The binder covers an exposed strand of a bacterial DUF4387 domain-containing protein, along with the helices and loop beside it. The strand mixes positively charged and hydrophobic side chains. All structures and binding outcomes here are computed predictions, and none is measured.

Target: MVKLIDIAKVIRSKNSGPFELTFDIIFKDKEIYEKVKGKKAINSELIKRLYKISEDKIIGIYYFDPALAVKFTIVRPLPAGHLGETDIYGAQQHAPLLNAELEL

Starting binder: EFFFSEEEWENIVAEMREYAKLGKRFVTDENGKTRKISAEEFERLLKEFKEAAKQGKDAYLNFGFEDEEGNEVENFVLRRRRRHQ

Backbone model:
């Protein structure tokens, strides 16, 4: 098991629509990226576990070789206006990724 | 060993600066403690990250950006792990 934060140089998240979140993970070098891609270490089972969502909430997972990056888009896990939001957004769109571990 | 090309770094920073102008800027440390920061501190932290990373030191930034209404817009985590101790 390898921590994602130890092999990625960028982890970012952004709103990609009123109900969608897109995440970008850029790996630090090609060797690491190719291993992640070859094993499909970023996959729907991982995303479902990290974000506590069902398969139908995963819009897509895409590997982009030139950027050494994986991108995925999900339907937002928290509804708009839900009281569970914090001022810093602790469910923090990217926070589950910060502690993620991959089988490589 | 700085993992970003100059162009890649400049593009990432330019994007963050656009979000930094929308409203509020936050930084979160590795222990998960978050604080609000000024535009000046945002720029200082970016400079410190780049300098530390170019020197081969551990470097970590976790920025959060909100619009004026308090909606989370984007988050960036930049990580450079020291190769040798």
């Amino acid at each position: 098991m390898v921590k994602l934060i130890d092999i990625a140089k960028v982890i970012r998240s952004k709103n990609s629509g009123p109900f969608e979140l897109t995440f970008d993970i850029i790996f630090k070098d090609k060797e690491i990226y190719e291993k992640v891609k070859g094993k499909k270490a970023i996959n729907s089972e991982l995303i479902k576990r990290l974000y506590k969502i069902s398969e139908d909430k995963i819009i897509g997972i895409y590997y982009f070789d030139p950027a050494l990056a994986v991108k995925f888009t999900i339907v937002r896990p928290l509804p708009a206006g839900h009281l569970g939001e914090t001022d810093i957004y602790g469910a923090q769109q990217h926070a589950p990724l910060l502690n993620a571990e991959l089988e490589l | 060993e700085f993992f970003f090309s100059e162009e890649e770094w400049e593009n990432i920073v330019a994007e963050m600066r656009e979000y930094a102008k929308l409203g509020k800027r936050f930084v979160t440390d590795e222990n998960g403690k978050t604080r609000k920061i000024s535009a000046e501190e945002f720029e200082r932290l970016l400079k410190e990250f780049k300098e530390a990373a170019k020197q081969g030191k551990d470097a970590y930034l976790n920025f959060g950006f909100e619009d004026e209404e308090g909606n989370e817009v984007e988050n960036f985590v930049l990580r450079r792990r020291r190769r040798h101790q």

At the start, binder V73, N75, V77 and R79 pair backbone to backbone with target N15, S13, I11 and K9, while the binder's first helix supplies salt bridges. Below, residues belong to the binder unless marked as the target's. Each mutant is made from the best design so far, and its swaps carry forward only if it improves on that design.

The first mutant combines F4V, E8I, E15R and T34I. F4 rests on target K9 and V10, E8 and E15 form salt bridges with target K9 and R12 respectively, and T34 grazes target I88 and Q92. Predicted affinity following these swaps turns out lower. No reliable pose emerges, but removing acids and placing an arginine near target R12 probably spoils the charge match.

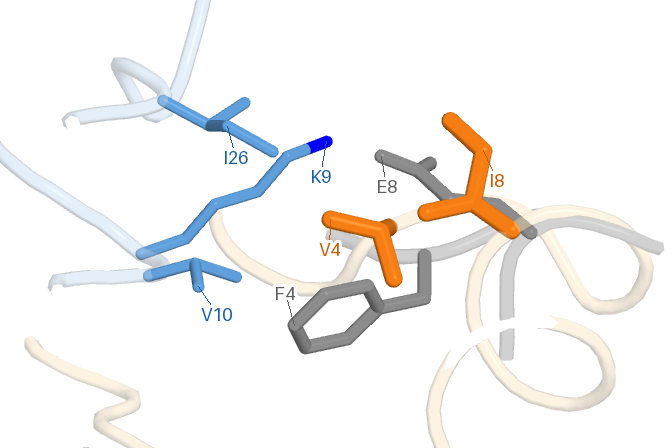
F4V and E8I overlaid on the earlier pose near target K9, V10 and I26, with old side chains gray, new ones orange and target residues blue. In every panel, a dashed line is a polar contact in that particular model; the text goes by what most predictions agree on, which may be fewer bonds.

Next come F63L, E72S and V73L. F63 has no steady contact, E72 and V73 both hydrogen-bond to target N15, and E72 also lies against target Q93. Outcome: binder predicted tighter than the best design so far, so the swaps stay. S72 now meets target D87, L73 only brushes target K14 and N15, I12 reaches target V10, and V77 loses its packing against target I11. These mixed changes do not clearly explain the gain.

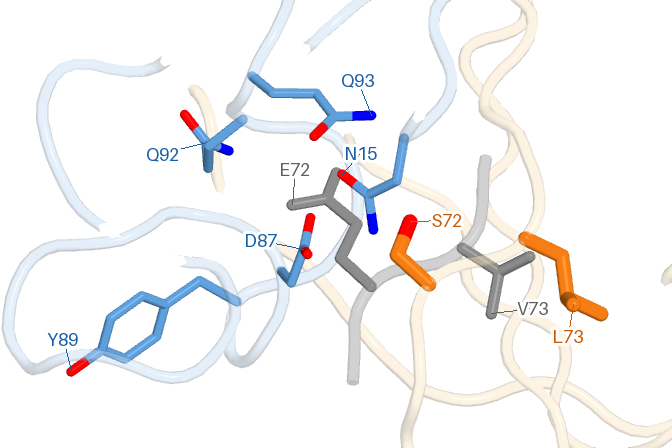
E72S and V73L with target N15, D87, Y89 and Q93.

F2S, W9F and F76Y go in together. Of the old residues only F76 has a steady partner, target R12. With these swaps, the binder is predicted to bind far less tightly. Its placement is uncertain, so damage at the interface cannot be told apart from damage to its own fold.

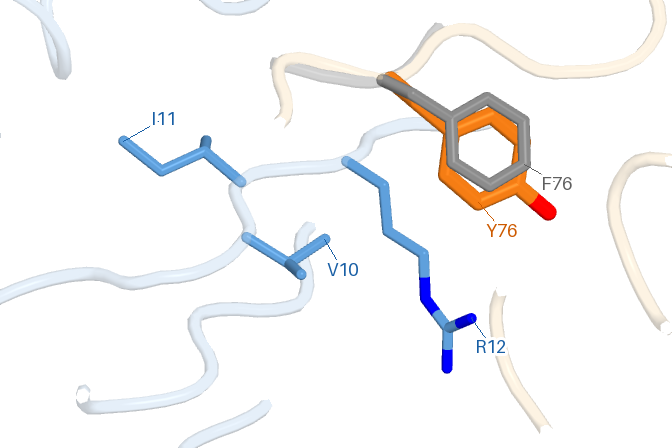
F76Y beside target V10, I11 and R12.

Another mutant carries F3Y, N62M and F76Q. F3 hydrogen-bonds to target K9 and lies against target K9 and K28, N62 skims target A91, H94 and L98, and F76 covers target R12. Judged against the best design so far, its modelled hold is far looser. There is no dependable pose. Losing the ring against the arginine is one plausible cause.

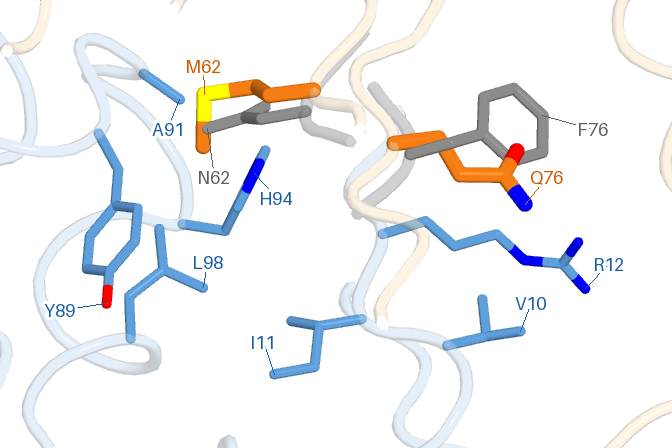
F76Q and N62M with target R12, A91, H94 and L98.

F3V, E15L, L73F and R81Q span the site. F3 touches target K9 and K28, L73 brushes target K14 and N15, and E15 and R81 pair with target R12 and D6 respectively. Computed affinity turns out much lower, and the binder cannot be placed with confidence. Neither leucine nor glutamine can keep a salt bridge, which may contribute.

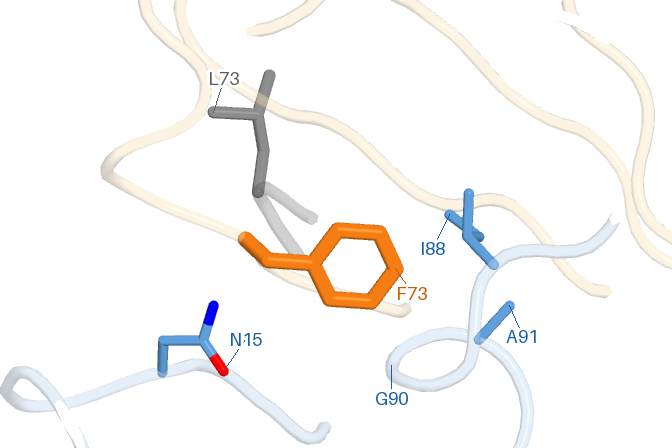
L73F near target N15, I88, G90 and A91.

The next swaps are F3M, E15Q, V77K and L78P. F3 contacts target K9 and K28, E15 bridges to target R12, V77 pairs with target I11 and touches target H94 and L98, and L78 sits on target V10. Outcome: binder predicted far looser, with no trustworthy pose. Proline tends to break strands and lysine puts a charge beside a hydrophobic patch, so either could upset the pairing.

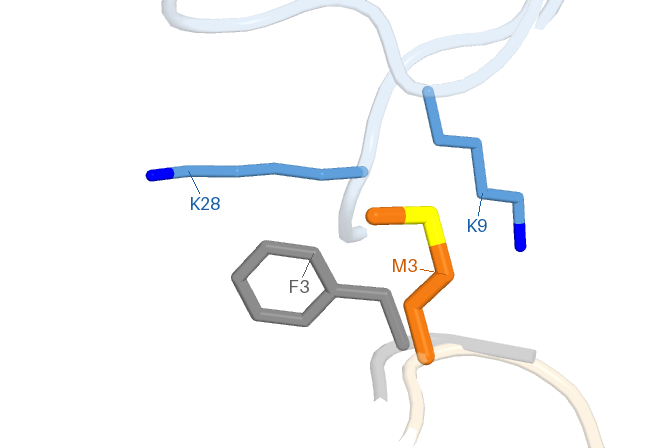
F3M superimposed on the earlier pose, with target K9 and K28.

F2S, N62S and E74A follow. F2 has no lasting contact, N62 skims target A91, H94 and L98, and E74 lies against target R12 and K14, forming a salt bridge with the arginine. With these swaps, the binder is predicted to bind more tightly, and all are kept. A74 still touches target K14, and S62 grazes target H94. E15 now packs against target R12, and L73 pairs with the backbone of target N15. Smaller side chains may let the strand settle enough to outweigh the lost bridge.

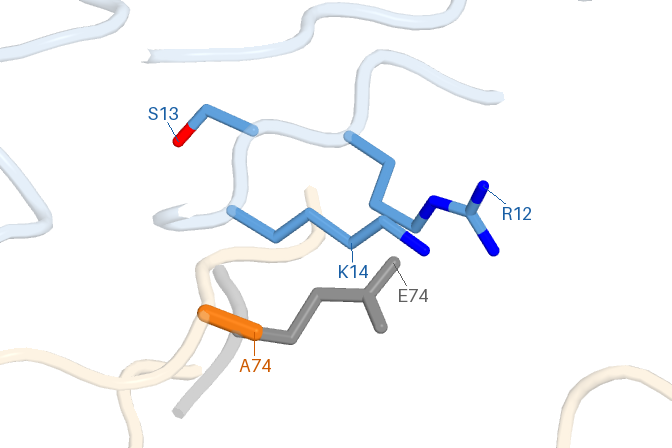
E74A with target R12, S13 and K14.

F4W and A74S alter the ring on target K9 and V10 and the methyl group on target K14. Against the best design so far, this mutant's predicted hold is looser. Both new residues keep the same partners, so the contacts leave the drop unexplained.

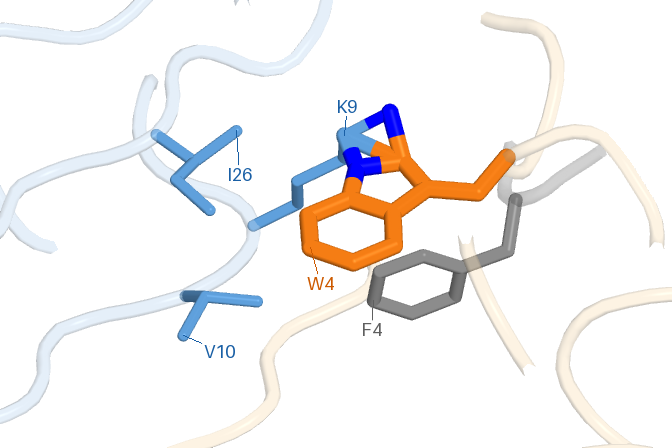
F4W beside target K9, V10 and I26.

Next are Y19W, S72L, N75H and R81N. Y19 grazes target K14, S72 hydrogen-bonds to target N15 and G90, N75 hydrogen-bonds to target S13, G90 and A91, and R81 bridges to target D6. Predicted affinity turns out lower. W19 leans on target K14 and L72 on target Q93. H75 keeps the strand pairing but exchanges asparagine's side-chain bonds for a bond to target H94, while N81 bonds only to the backbone of target D6. The added packing probably fails to repay the polar losses.

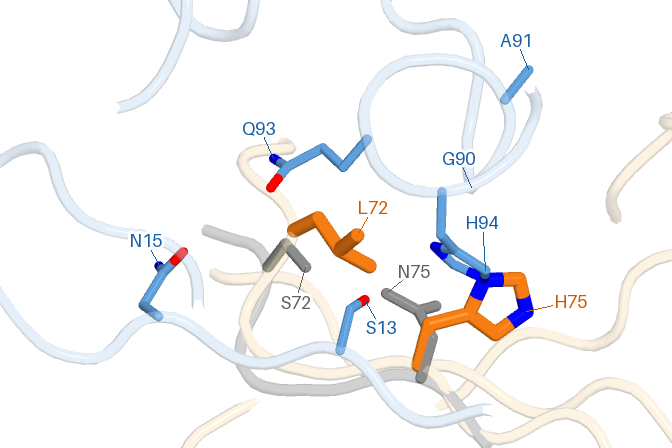
N75H and S72L among target S13, N15, G90, A91, Q93 and H94.

E8D and Y60L shorten the acid paired with target K9 and replace a ring that just reaches target L98. Outcome: binder predicted far looser than the best design so far. D8 has no steady contact, L60 grazes target I5, and R79 gains packing against target K9. Aspartate keeps the charge but seems too short for the bridge, though Y60L may share the blame.

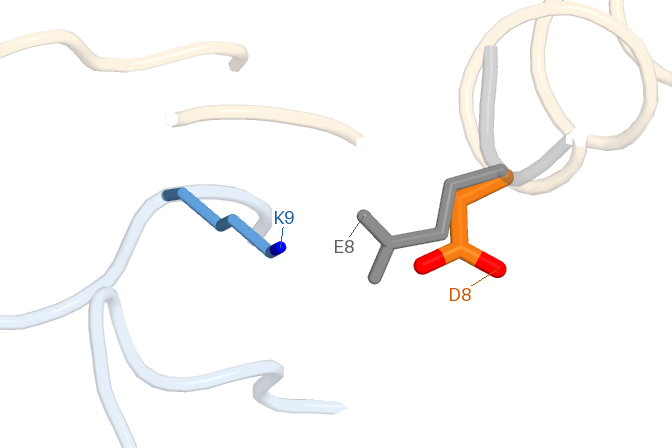
E8D with target K9.

E8F, E15P and E66I each replace a glutamate. E8 pairs with target K9 and E15 with target R12, while E66 has no regular partner. With these swaps, the binder is expected to bind far less tightly. No pose is reliable, but neither salt bridge can survive, and proline probably distorts the first helix.

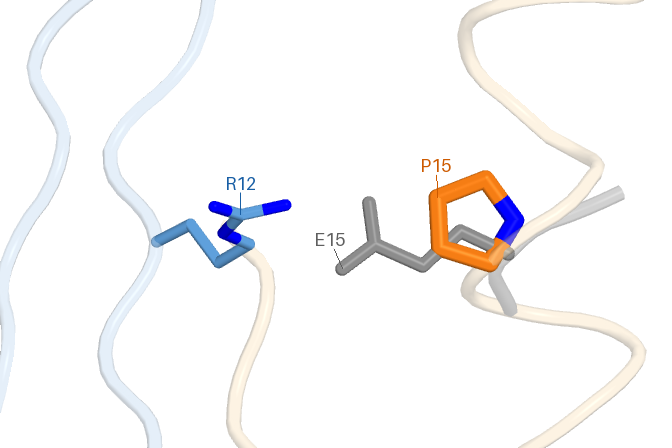
E15P placed on the earlier pose beside target R12.

E1S and R80A change residues that make no steady contact with the target. Judged against the best design so far, the mutant's computed hold is firmer, and both swaps carry forward. Neither new residue engages the target, but neighbouring R79 now lies against target K9. The benefit may be indirect.

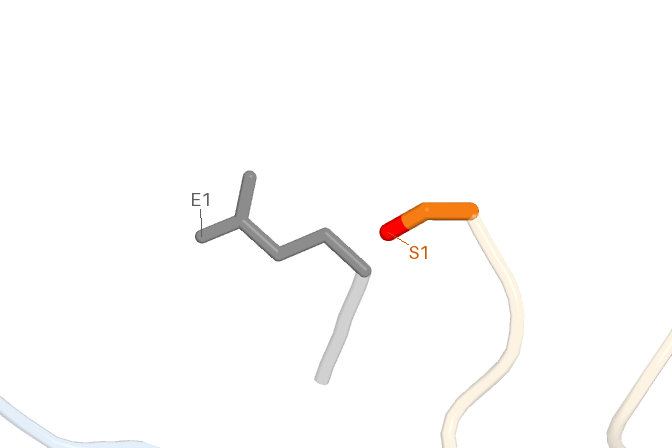
E1S, with no target residue close enough to draw.

F76L and V77A sit in the pairing strand, where F76 covers target R12 and V77 pairs with target I11 while touching target L98. Modelled affinity turns out much lower. L76 still meets target R12, and A77 keeps its backbone bond but no longer reaches target L98. R79 loses its packing against target K9, and S72 picks up target Y89. Lost hydrophobic contact at position 77 is a likely cause, as is the missing ring at 76.

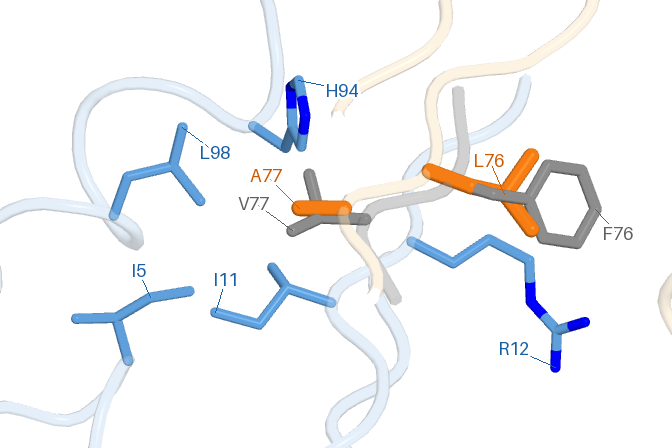
V77A and F76L with target I11, R12, H94 and L98.

F3A, R25V, E69Q and F76Y come together. F3 bonds to target K9 through its backbone, F76 rests on target R12, and the others have no steady partner. Outcome: binder predicted tighter, making this the best design so far. A3 and Y76 preserve those contacts, while V25 and Q69 add none, so the source of the gain is unclear. F2S and F76Y have now both appeared in improved designs, which casts suspicion on their earlier companion, W9F.

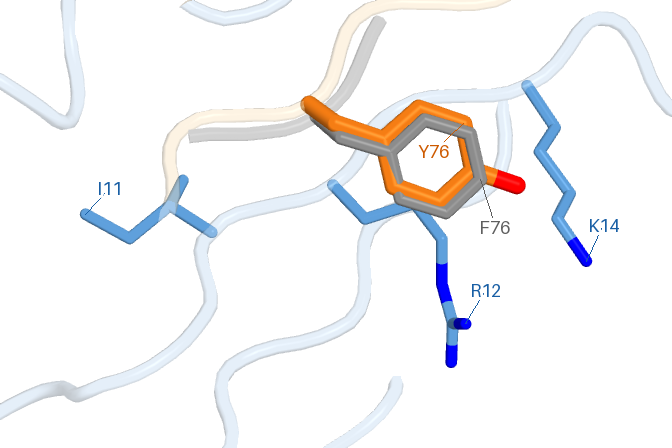
F76Y near target I11, R12 and K14.

W9F and F49Y change helix residues with no lasting target contact. With these swaps, the binder is predicted to bind far less tightly. Neither new ring engages the target, but A3 loses its bond to target K9 and V77 gains contact with target H94. Both mutants containing W9F fare badly, suggesting that tryptophan supports the binder's fold, although it is never swapped alone.

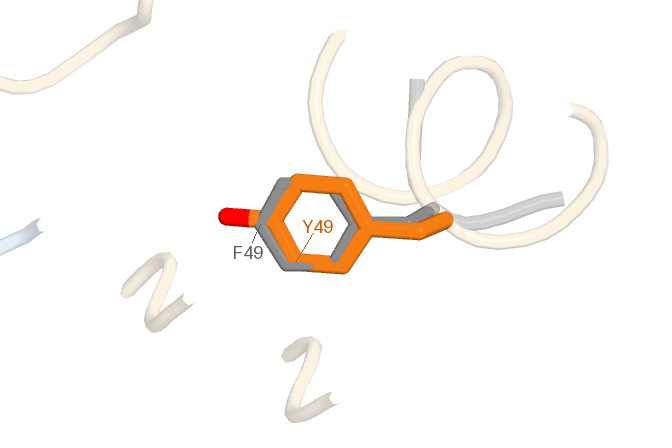
F49Y, with no target residue within drawing range.

The next mutant has A3S, E15D and L78M. A3 bonds to target K9, E15 now bridges to both target R12 and K14, and L78 sits on target V10. Its predicted hold is looser than that of the best design so far. S3 keeps the backbone bond, but D15 reaches only target R12, and M78 merely brushes target K9 and V10. A shorter acid and a poorer hydrophobic fit could each contribute.

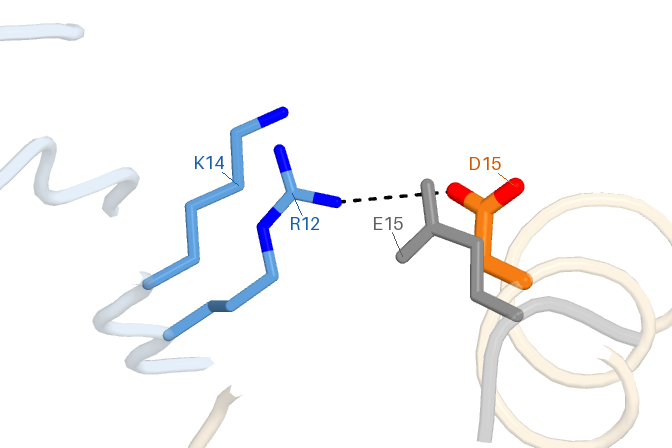
E15D with target R12 and K14.

E15Q, Y60V and A74Y replace the acid paired with target R12 and K14, a ring grazing target I5, and the methyl on target K14. Computed affinity turns out much lower. Q15 offers only a hydrogen bond to target R12, V60 loses touch, and Y74 spreads over target R12, S13 and K14. G32 gains a bond to target Q92 and R81 packs against target D6, but L73 unpairs from target N15. Lost charge and a crowded strand are the likely costs.

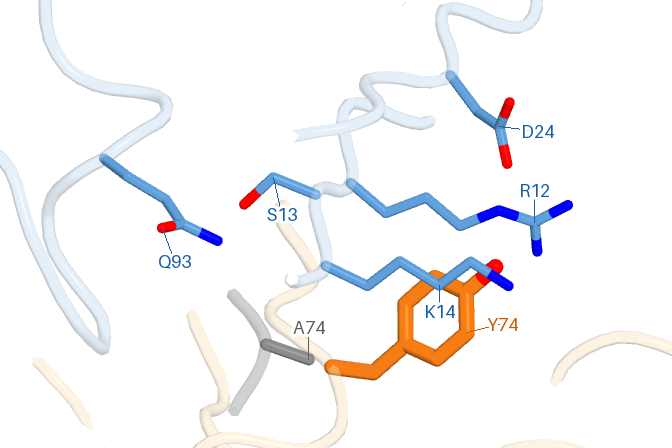
A74Y among target R12, S13, K14, D24 and Q93.

L73A, Y76H and V77I all lie in the pairing strand. L73 bonds to target N15, Y76 covers target R12, and V77 pairs with target I11 and touches target L98. Outcome: binder predicted far looser than the best design so far. Without a credible pose, the cause cannot be traced to any one swap.

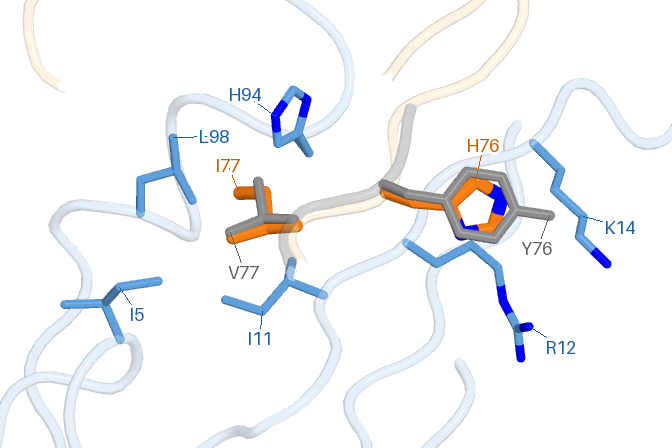
V77I and Y76H overlaid on the earlier pose, with target I11, R12, H94 and L98.

F4N, Y19K and T34V go in next. F4 rests on target K9 and V10, Y19 leans on target K14, and T34 has no steady partner. With these swaps, the binder is predicted to bind far less tightly. None of the new residues holds a contact, A3 loses target K9, and E15 loses target K14. The rings probably help seat the binder, and K19 may also be repelled by the positive surface.

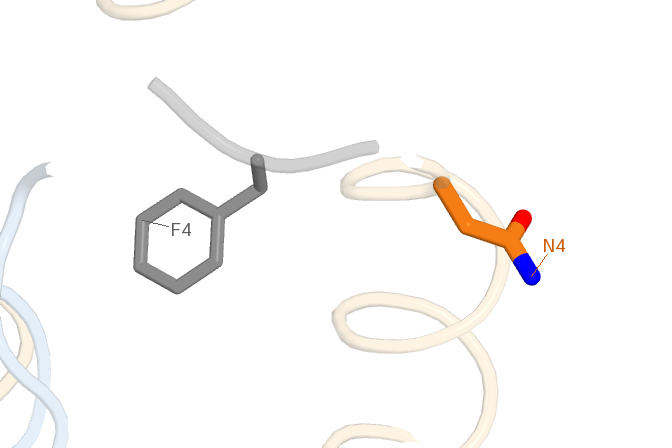
F4N with the old binder laid onto the new pose and no target residue near enough to draw.

The overall best design is the mutant that adds F3A, R25V, E69Q and F76Y to the retained E1S, F2S, N62S, F63L, E72S, V73L, E74A and R80A. It is predicted to bind far better than the start, with a confidently modelled interface.

Final binder: SSAFSEEEWENIVAEMREYAKLGKVFVTDENGKTRKISAEEFERLLKEFKEAAKQGKDAYLSLGFEDEQGNSLANYVLRARRRHQ

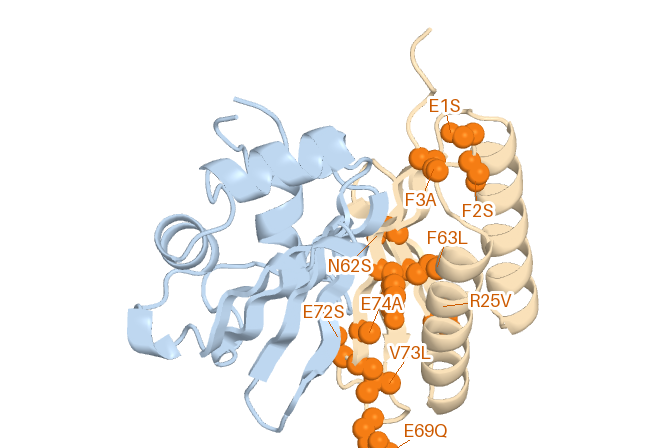
The whole final complex, with the target pale blue, the binder pale orange and side chains that differ from the start as orange spheres.

The predictions favor a binder that extends the target's sheet, with L73, N75, V77 and R79 pairing to target N15, S13, I11 and K9. Because swaps come in groups, the side-chain preferences are inferences. Along the strand they point to alanine at 74, asparagine at 75 for hydrogen bonds to target S13 and Q93, tyrosine or phenylalanine at 76 over target R12, valine at 77 against target L98, and leucine at 78 on target V10. At its ends, a small polar S72 bonds to target N15 and Q93, and R79 and R81 match the charge of target D6.

Beside the strand, the predictions favor glutamates at 8 and 15, long enough to reach target K9, R12 and K14. They also favor phenylalanine at 4 on target K9 and V10 and tyrosine at 19 on target K14, while the untested F26 covers target Y89. They argue against shortening or neutralizing those glutamates, adding positive charge opposite the target's basic strand, crowding position 74, resizing V77, and putting proline in the helix or strand. W9 is probably best left alone, even though it makes no steady contact with the target.